# Substitutions in a minibinder against Q9YDZ1

The target was the protein with UniProt accession Q9YDZ1.

Target sequence: MVQGLPGEFEDYLYRVIASLYRYAERLVVVDYPSSPTRRSIDLIVSLPGSRVVLIKAIYDASLISKKEVEELSAVANSLGVSAVIIAERMGREDLLTGVVYDRYGVNMVNLETFENFVSGREEVYVTRYKDIYTVSISSEKLREKRLEKGLSLGHLAYMLKTSRKSIYEYERGVMSPSVEKAEKLVDILGEEILEPIDILTSPRKPVSKRDFDKPEEALVGEKLLELGFKVSHAKRTVVDLVAGRSGEEGVGSRIMIVVKRSREGRERMMSRIMKGVKMGSILSSSLYAVVNREEKSLIKDIDYTKTIVKDVREFINDVSRGRVEENEE

Starting binder: SPEAIERIWEAIRIVVAAFEREHQGRLEEAMEKYREAVRILEEVLEKVLPRIDSEEERRMIEYLRVAIEDYLEFVEQLEKQLGE

Backbone model:
């Protein structure tokens, strides 16, 4: 049973899980921290075609802070996976079906839009940013169809009651037409000019902050950066660090790390390890638990086939020899 | 305080190199690197303490105190191994 804020949070998360269960090859719930408004990731799904997506699911997206979305974005970027926010509302405004919104550089859609996209029932063509609704158009197809119809930029602009500059900018991909203008363009040139949006892209311009909350985290992170990993320090999810590196064929290695916190008891540490193992399994990632040598006895009852336990010195020694990559399954 | 942050990252990289020296059995080199990192962190601490003004600075001070203590303990351990 999931515990957290009463009412809409638990009900909505269950709605999202129930819906996505039908389409996901695998689904992992990330229920740490326990408060839904304080965690950066609620779900991880594996979709057909080997697409892994990190999901923040919240009914009203105005309740997500910039810090939570920045962490979602950074983690997705470091692991080389997609991120999306699923929400029904942004403050007083309901999210429209078939529209992609932006929340701090991460795509945001309502549940129906996400379902329609992943099931293949509907493509998505409309973006909203700062109160402007625009339609995704293929610049190449727009120019091609205009020329096939024998229309000059000026002629087409006259038909749309817009400027030549606007048509020129649409054909260059610098500007996207409003819904009204796009409807007129489709009436004149055909639906072939529409370009579907892939809502499951990597986050745009993820914020990268190096963090030194604990010396152990800083040392581990710095060593992984030296080895060519993208690294993110996390404060609002199960693991404390994630790292990813591309391989020659686009498949690389992923590492997730839980670092024992100074005031963390055995039960809380063990809980994070077990949840981290689940997260790692869907990401095809090794899980490390970094603890002081004196504290290793606190976690001796874990499944060592799925978790690698090291102190900082041992971790750095192993990754220097490439052992971290050899433990990947 | 961007300068302080960069000095802290310099010290972090020096300690990573110290761990590598220690693993290679080059204990005197490792010890000198731990001491170098401590000197850098002590300099940063000295500059930040008189001007505590933000939560970032308070968090930085806590980090610095813990790291300095840890790295001095590493030096002490290596001194004992060298028969001192």
């Amino acid at each position: 049973m999931v515990q957290g804020l009463p009412g809409e949070f638990e009900d909505y998360l269950y709605r999202v899980i129930a819906s996505l269960y039908r389409y996901a090859e695998r689904l992992v719930v990330v229920d740490y921290p326990s408060s839904p408004t304080r965690r950066s990731i609620d779900l991880i799904v594996s979709l057909p075609g080997s697409r892994v997506v990190l999901i923040k699911a919240i009914y009203d997206a105005s309740l997500i802070s910039k810090k939570e979305v920045e962490e979602l974005s950074a983690v997705a970027n470091s692991l080389g996976v997609s991120a999306v926010i699923i929400a029904e509302r942004m403050g007083r405004e309901d999210l429209l079906t078939g529209v992609v919104y932006d929340r701090y550089g991460v795509n945001m859609v309502n549940l129906e839009t996400f379902e329609n996209f992943v099931s293949g029932r509907e493509e998505v063509y409309v973006t909203r940013y700062k109160d402007i609704y625009t339609v995704s158009i293929s610049s190449e197809k727009l120019r091609e169809k205009r020329l096939e119809k024998g229309l000059s930029l000026g002629h087409l602009a006259y038909m749309l009651k817009t400027s030549r500059k606007s048509i020129y900018e649409y054909e260059r991909g610098v500007m996207s037409p409003s819904v009204e203008k796009a409807e007129k363009l489709v009436d004149i040139l055909g639906e072939e000019i529409l370009e579907p949006i892939d809502i499951l892209t990597s986050p745009r311009k993820p914020v990268s902050k190096r963090d030194f909350d604990k010396p152990e985290e800083a040392l581990v992170g710095e060593k992984l950066l030296e080895l060519g990993f993208k690294v993110s320090h996390a404060k609002r999810t199960v693991v404390d660090l994630v790292a990813g590196r591309s391989g020659e064929e686009g498949v690389g290695s992923r590492i997730m790390i839980v670092v024992k916190r100074s005031r963390e008891g055995r039960e809380r540490m063990m809980s994070r390890i077990m949840k981290g193992v689940k997260m790692g399994s869907i990401l095809s990632s090794s899980l490390y638990a970094v603890v002081n040598r004196e504290e290793k006895s606190l976690i001796k009852d874990i499944d060592y086939t799925k978790t690698i336990v090291k102190d900082v010195r041992e971790f750095i020694n192993d990754v220097s020899r490439g052992r971290v990559e050899e433990n990947e399954e | 305080s961007p300068e302080a942050i960069e000095r802290i990252w310099e010290a972090i990289r020096i300690v990573v190199a110290a761990f590598e020296r220690e693993h290679q059995g080059r204990l005197e080199e490792a010890m000198e690197k731990y001491r170098e990192a401590v000197r850098i962190l002590e300099e940063v601490l000295e500059k930040v303490l008189p001007r505590i003004d933000s939560e970032e600075e308070r968090r930085m001070i806590e980090y610095l105190r813990v790291a300095i203590e840890d790295y001095l303990e590493f030096v002490e351990q290596l001194e004992k191994q060298l028969g001192e």

All structures and outcomes here were computed, and none was checked by experiment.

## Trial 1: Y63I

Bearing Y63I, the binder was predicted to bind less strongly than the start. On binder helix 3, Y63 had rested against target F212, D213, K214 and P215. Isoleucine reached only P215, and binder I5 and I8 also lost F212, suggesting that a ring covered this target loop better. The start remained the running best.

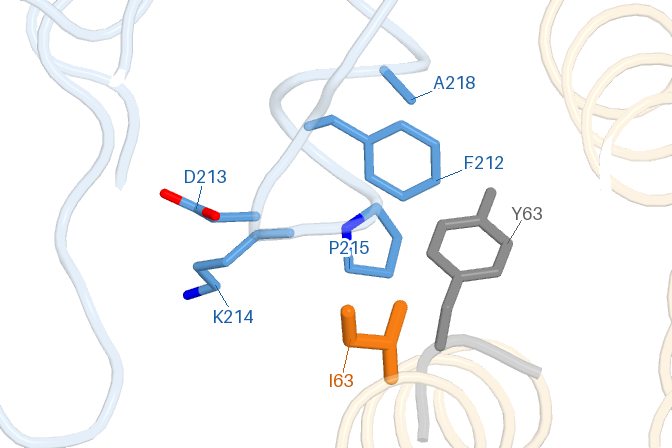
Y63I beside target F212 to P215 and A218, with the old side chain gray, the new one orange and target residues blue. Throughout, dashed lines are the polar contacts of just the one model drawn; the discussion ignores those that don't recur across predictions.

## Trial 2: Y63W

With Y63W, the complex was expected to be far less stable. No reliable pose emerged, so new contacts could not be read. The larger ring may not have fitted where tyrosine had lain, and it was dropped.

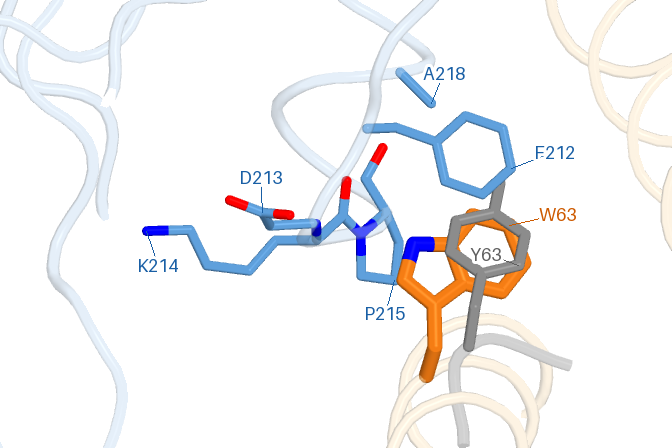
Y63W with target F212 to P215 and A218.

## Trial 3: Y63F

Here Y63F slightly raised predicted binding. Phenylalanine kept target K214 and P215 and traded F212 and D213 for A218, while binder W9 lost target E222. A single aromatic ring seemed the best size, with no need for the hydroxyl. This became the running best.

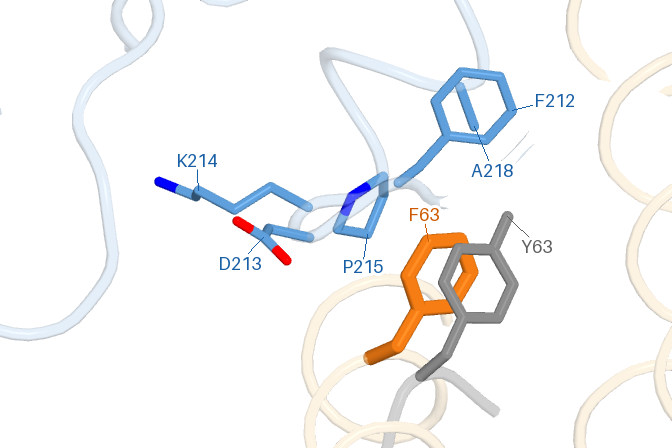
Y63F with target F212 to P215 and A218.

## Trial 4: W9V

Per the model, W9V probably left affinity about the same. On binder helix 1, W9 had touched target R210, F212 and A218, whereas valine met target Y14 and A18 in a different pose. Because the binder had moved, the tie did not show that valine could do tryptophan's job at the original site. W9 stayed.

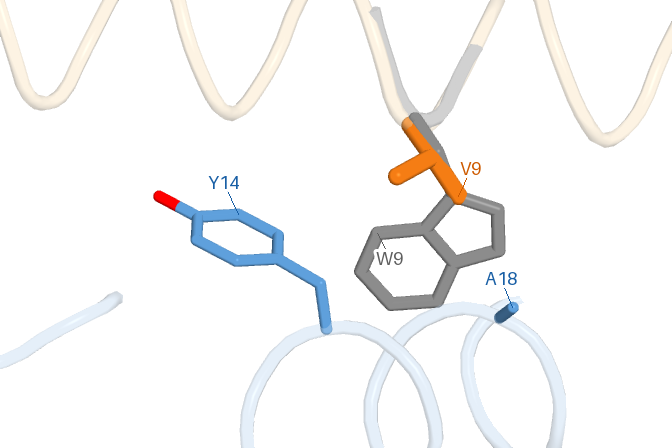
W9V with target Y14 and A18.

## Trial 5: A67T

The binder was altered by A67T, and its modelled grip loosened greatly. A67, on helix 3, had sat against target P215, and the variant could not be placed with confidence. That spot plausibly lacked room for a branched side chain, and alanine was retained.

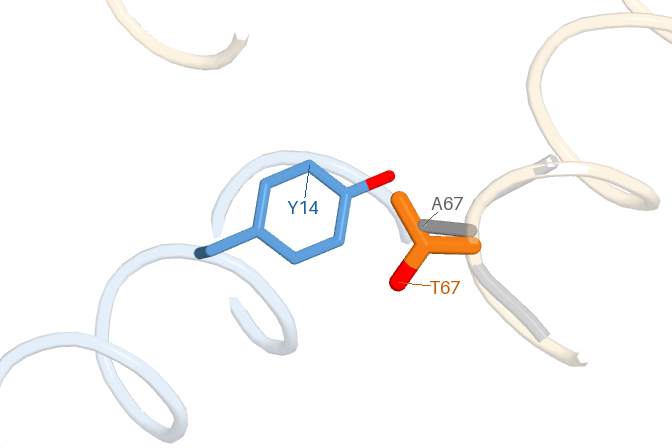
A67T with target Y14.

## Trial 6: I8R

As a result of I8R, much predicted affinity was lost, along with any dependable pose. Binder I8, on helix 1, had no steady target contact in the running best, so contacts did not explain this. A long, charged side chain may have disturbed the binder's own packing. I8 stayed.

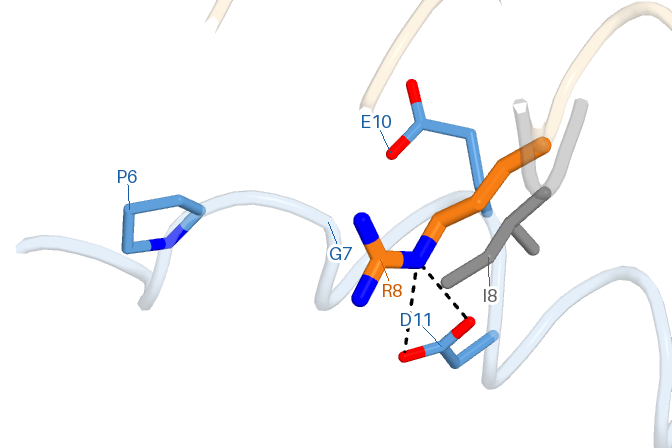
I8R with target P6, G7, E10 and D11.

## Trial 7: I12D

Carrying I12D, the binder was predicted to bind far less strongly. I12, on helix 1, had nestled against target A218, L219 and E222, while the variant found no convincing placement. Burying a carboxylate on a largely nonpolar patch, next to acidic E222, was probably costly. The substitution was discarded.

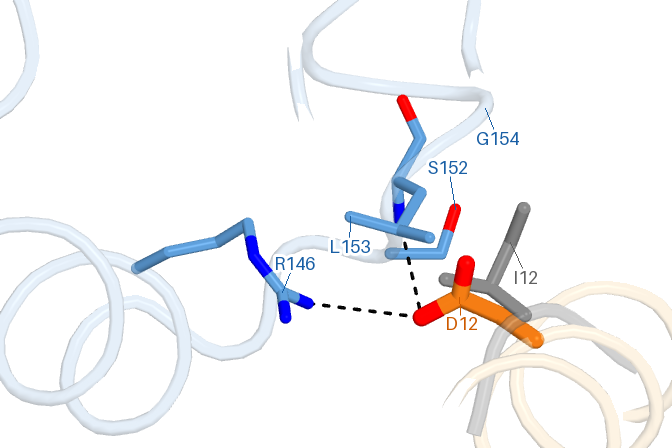
I12D with target R146, S152, L153 and G154.

## Trial 8: V16L

Once the binder acquired V16L, the computed complex was far more stable. Valine, on helix 1, had touched target E222 and K223; leucine kept both and extended to L219 and I316. Binder W9 regained target E222, although binder E20 lost its salt bridge to K223. The longer nonpolar side chain apparently filled space that valine left open. The running best now carried Y63F+V16L.

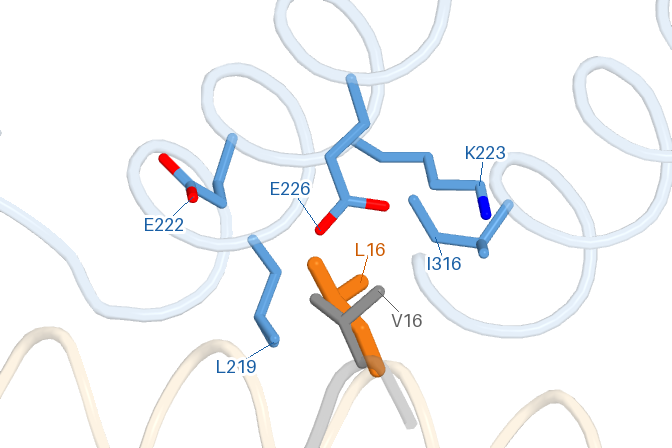
V16L with target L219, E222, K223, E226 and I316.

## Trial 9: L16E+A17M+Y71L

Here L16E+A17M+Y71L sharply lowered predicted binding. The pose changed, and binder E16 paired with target K278 in place of leucine's contacts around L219. Binder position 71, on helix 3, moved from target L219 to target Y21, while position 17 had no steady contact before or after. A charge at 16 was a plausible cause, but no variant isolated it. None of these was kept.

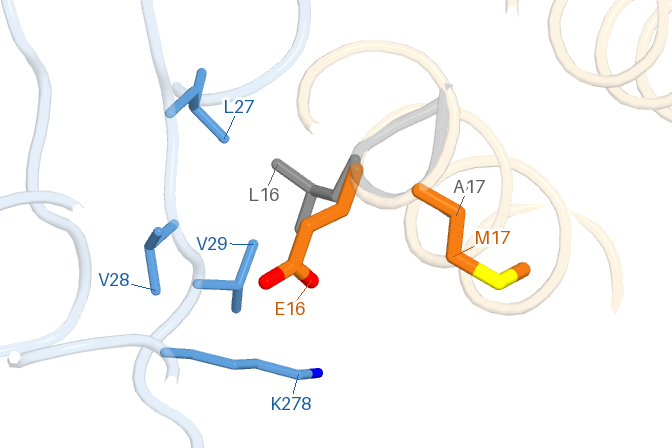
L16E and A17M with target L27, V28, V29 and K278.

## Trial 10: E22M

According to the model, E22M probably lowered affinity a great deal. Binder E22, on helix 1, had leaned on target R313 and formed a salt bridge with it. Neutral methionine could not supply that pairing, which may explain why no trustworthy pose appeared. E22 stayed.

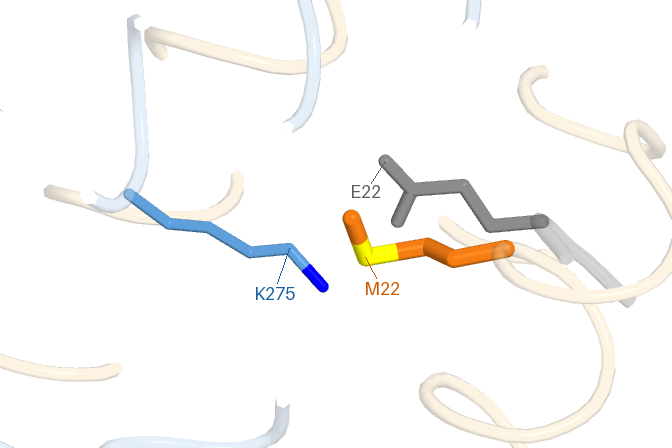
E22M with target K275.

## Trial 11: A17R+D70L+Q77K

The binder received A17R+D70L+Q77K, and its predicted grip tightened. On helix 1, R17 formed a salt bridge with target E226 where alanine had made no steady contact, though it also approached positive K223. On helix 3, L70 packed against target E216, replacing an aspartate that had put like charges together. Binder K77 exchanged glutamine's hydrogen bond to target R313 for packing against it, despite their shared charge.

Elsewhere, binder E20 recovered its bridge to target K223, and binder L16 lost target I316. Relief of repulsion at 70 and the new bridge at 17 were both credible explanations, but they could not be separated. All three substitutions joined the running best.

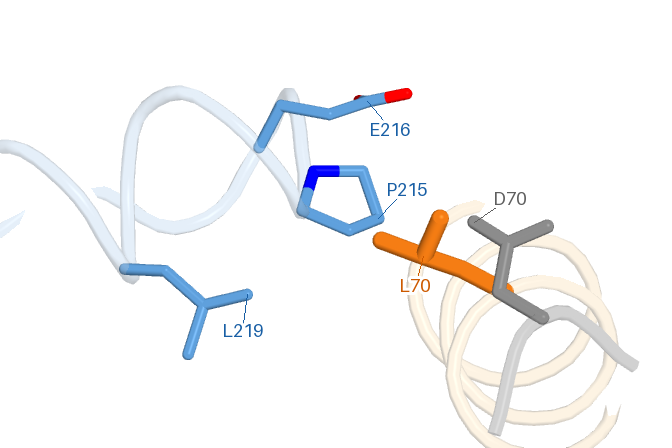
D70L with target P215, E216 and L219.

## Trial 12: E22D

Through E22D, a large share of computed affinity was lost, and the binder had no reliable pose. Aspartate kept the charge but was a methylene shorter than the glutamate that had bridged to target R313. Together with E22M, this suggested that both charge and reach mattered. Glutamate was retained.

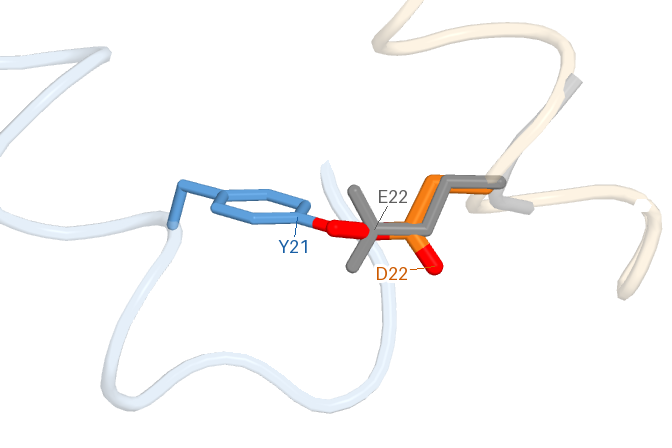
E22D with target Y21.

## Trial 13: F19Y+K77Q

Bearing F19Y+K77Q, the binder was expected to bind far less strongly. On helix 1, Y19 kept phenylalanine's contacts with target L219, R313 and I316 and added V312, while binder Q77 restored the hydrogen bond to R313. Binder I12 lost target A218, and binder F74 lost V312. These modest shifts hardly explained so large a drop. A buried hydroxyl at 19 might have been responsible, but F19Y was never tested alone. Neither substitution was kept.

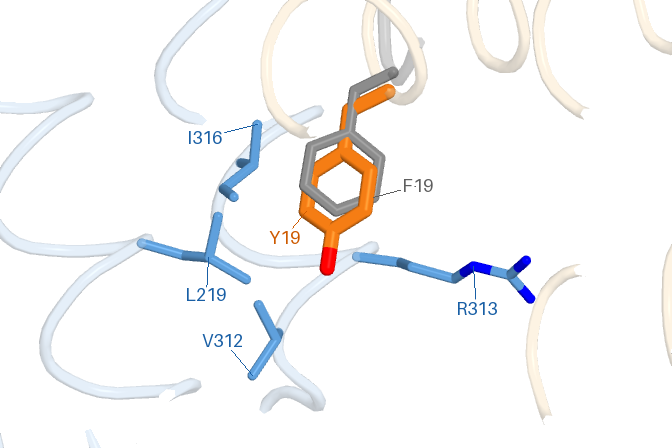
F19Y with target L219, V312, R313 and I316.

## Trial 14: K77D

With K77D, the modelled complex was about as stable as before. Aspartate turned the like-charge encounter with target R313 into a salt bridge. Binder H23 gained target R321 but stopped packing against N317, and binder I12 and F74 lost target A218 and V312, respectively. Gains and losses may have cancelled, or charge at 77 mattered little. K77 stayed.

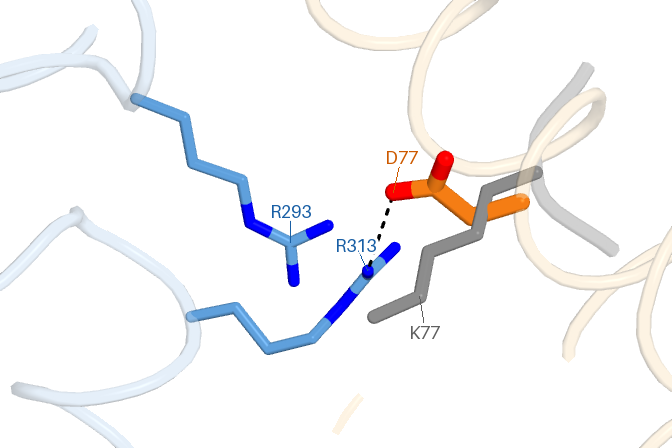
K77D with target R293 and R313.

## Trial 15: A67V+L70D+K77Q

Here A67V+L70D+K77Q greatly lowered predicted binding. Binder V67 still touched target P215, but D70 and Q77 no longer held target E216 and R313. Binder W9 also lost target F212, and binder F63 lost A218. Crowding at 67 would agree with A67T, although the other substitutions could have contributed. The running best was unchanged.

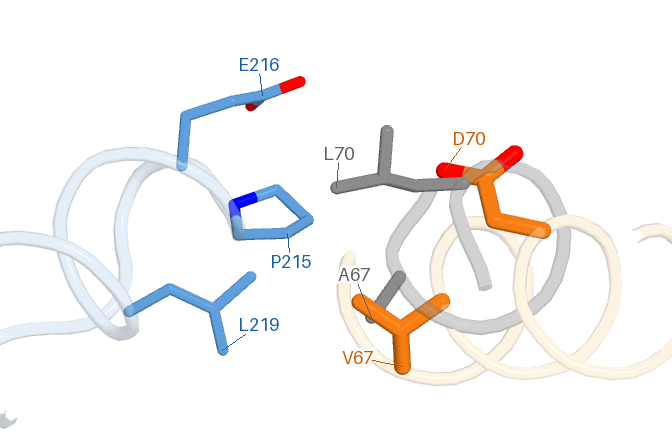
A67V and L70D with target P215, E216 and L219.

## The overall best: V16L+A17R+Y63F+D70L+Q77K

The design from trial 11 ranked highest and was predicted to bind far better than the start, with a confidently modelled interface.

Final binder: SPEAIERIWEAIRIVLRAFEREHQGRLEEAMEKYREAVRILEEVLEKVLPRIDSEEERRMIEFLRVAIELYLEFVEKLEKQLGE

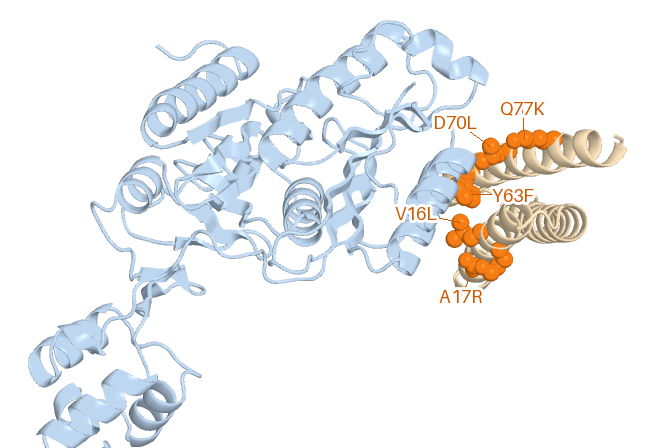
The whole final complex, with the target pale blue, the binder pale orange and the side chains that differ from the start as orange spheres.

## What this target wanted from a binder

The predictions favored a nonpolar stripe on binder helix 1, made of I12, V15, L16 and F19, centred on target L219. Leucine at 16 gave the clearest gain from a single substitution. Around target F212 to P215, the best design used W9, a single aromatic ring at 63, with phenylalanine slightly ahead, and a small alanine at 67.

Among the polar contacts, the predictions favored glutamate at binder 22, long enough to reach target R313. Arginine at 17 near target E226 and leucine at 70 against target E216 were favored only as a set with K77, a position that accepted aspartate about equally well.

The predictions argued against charge at binder 8 or 12, isoleucine or tryptophan at 63, threonine at 67, and shortening or neutralizing E22. Glutamate at 16, tyrosine at 19 and valine at 67 also looked worth avoiding, with less certainty because each appeared only alongside other substitutions.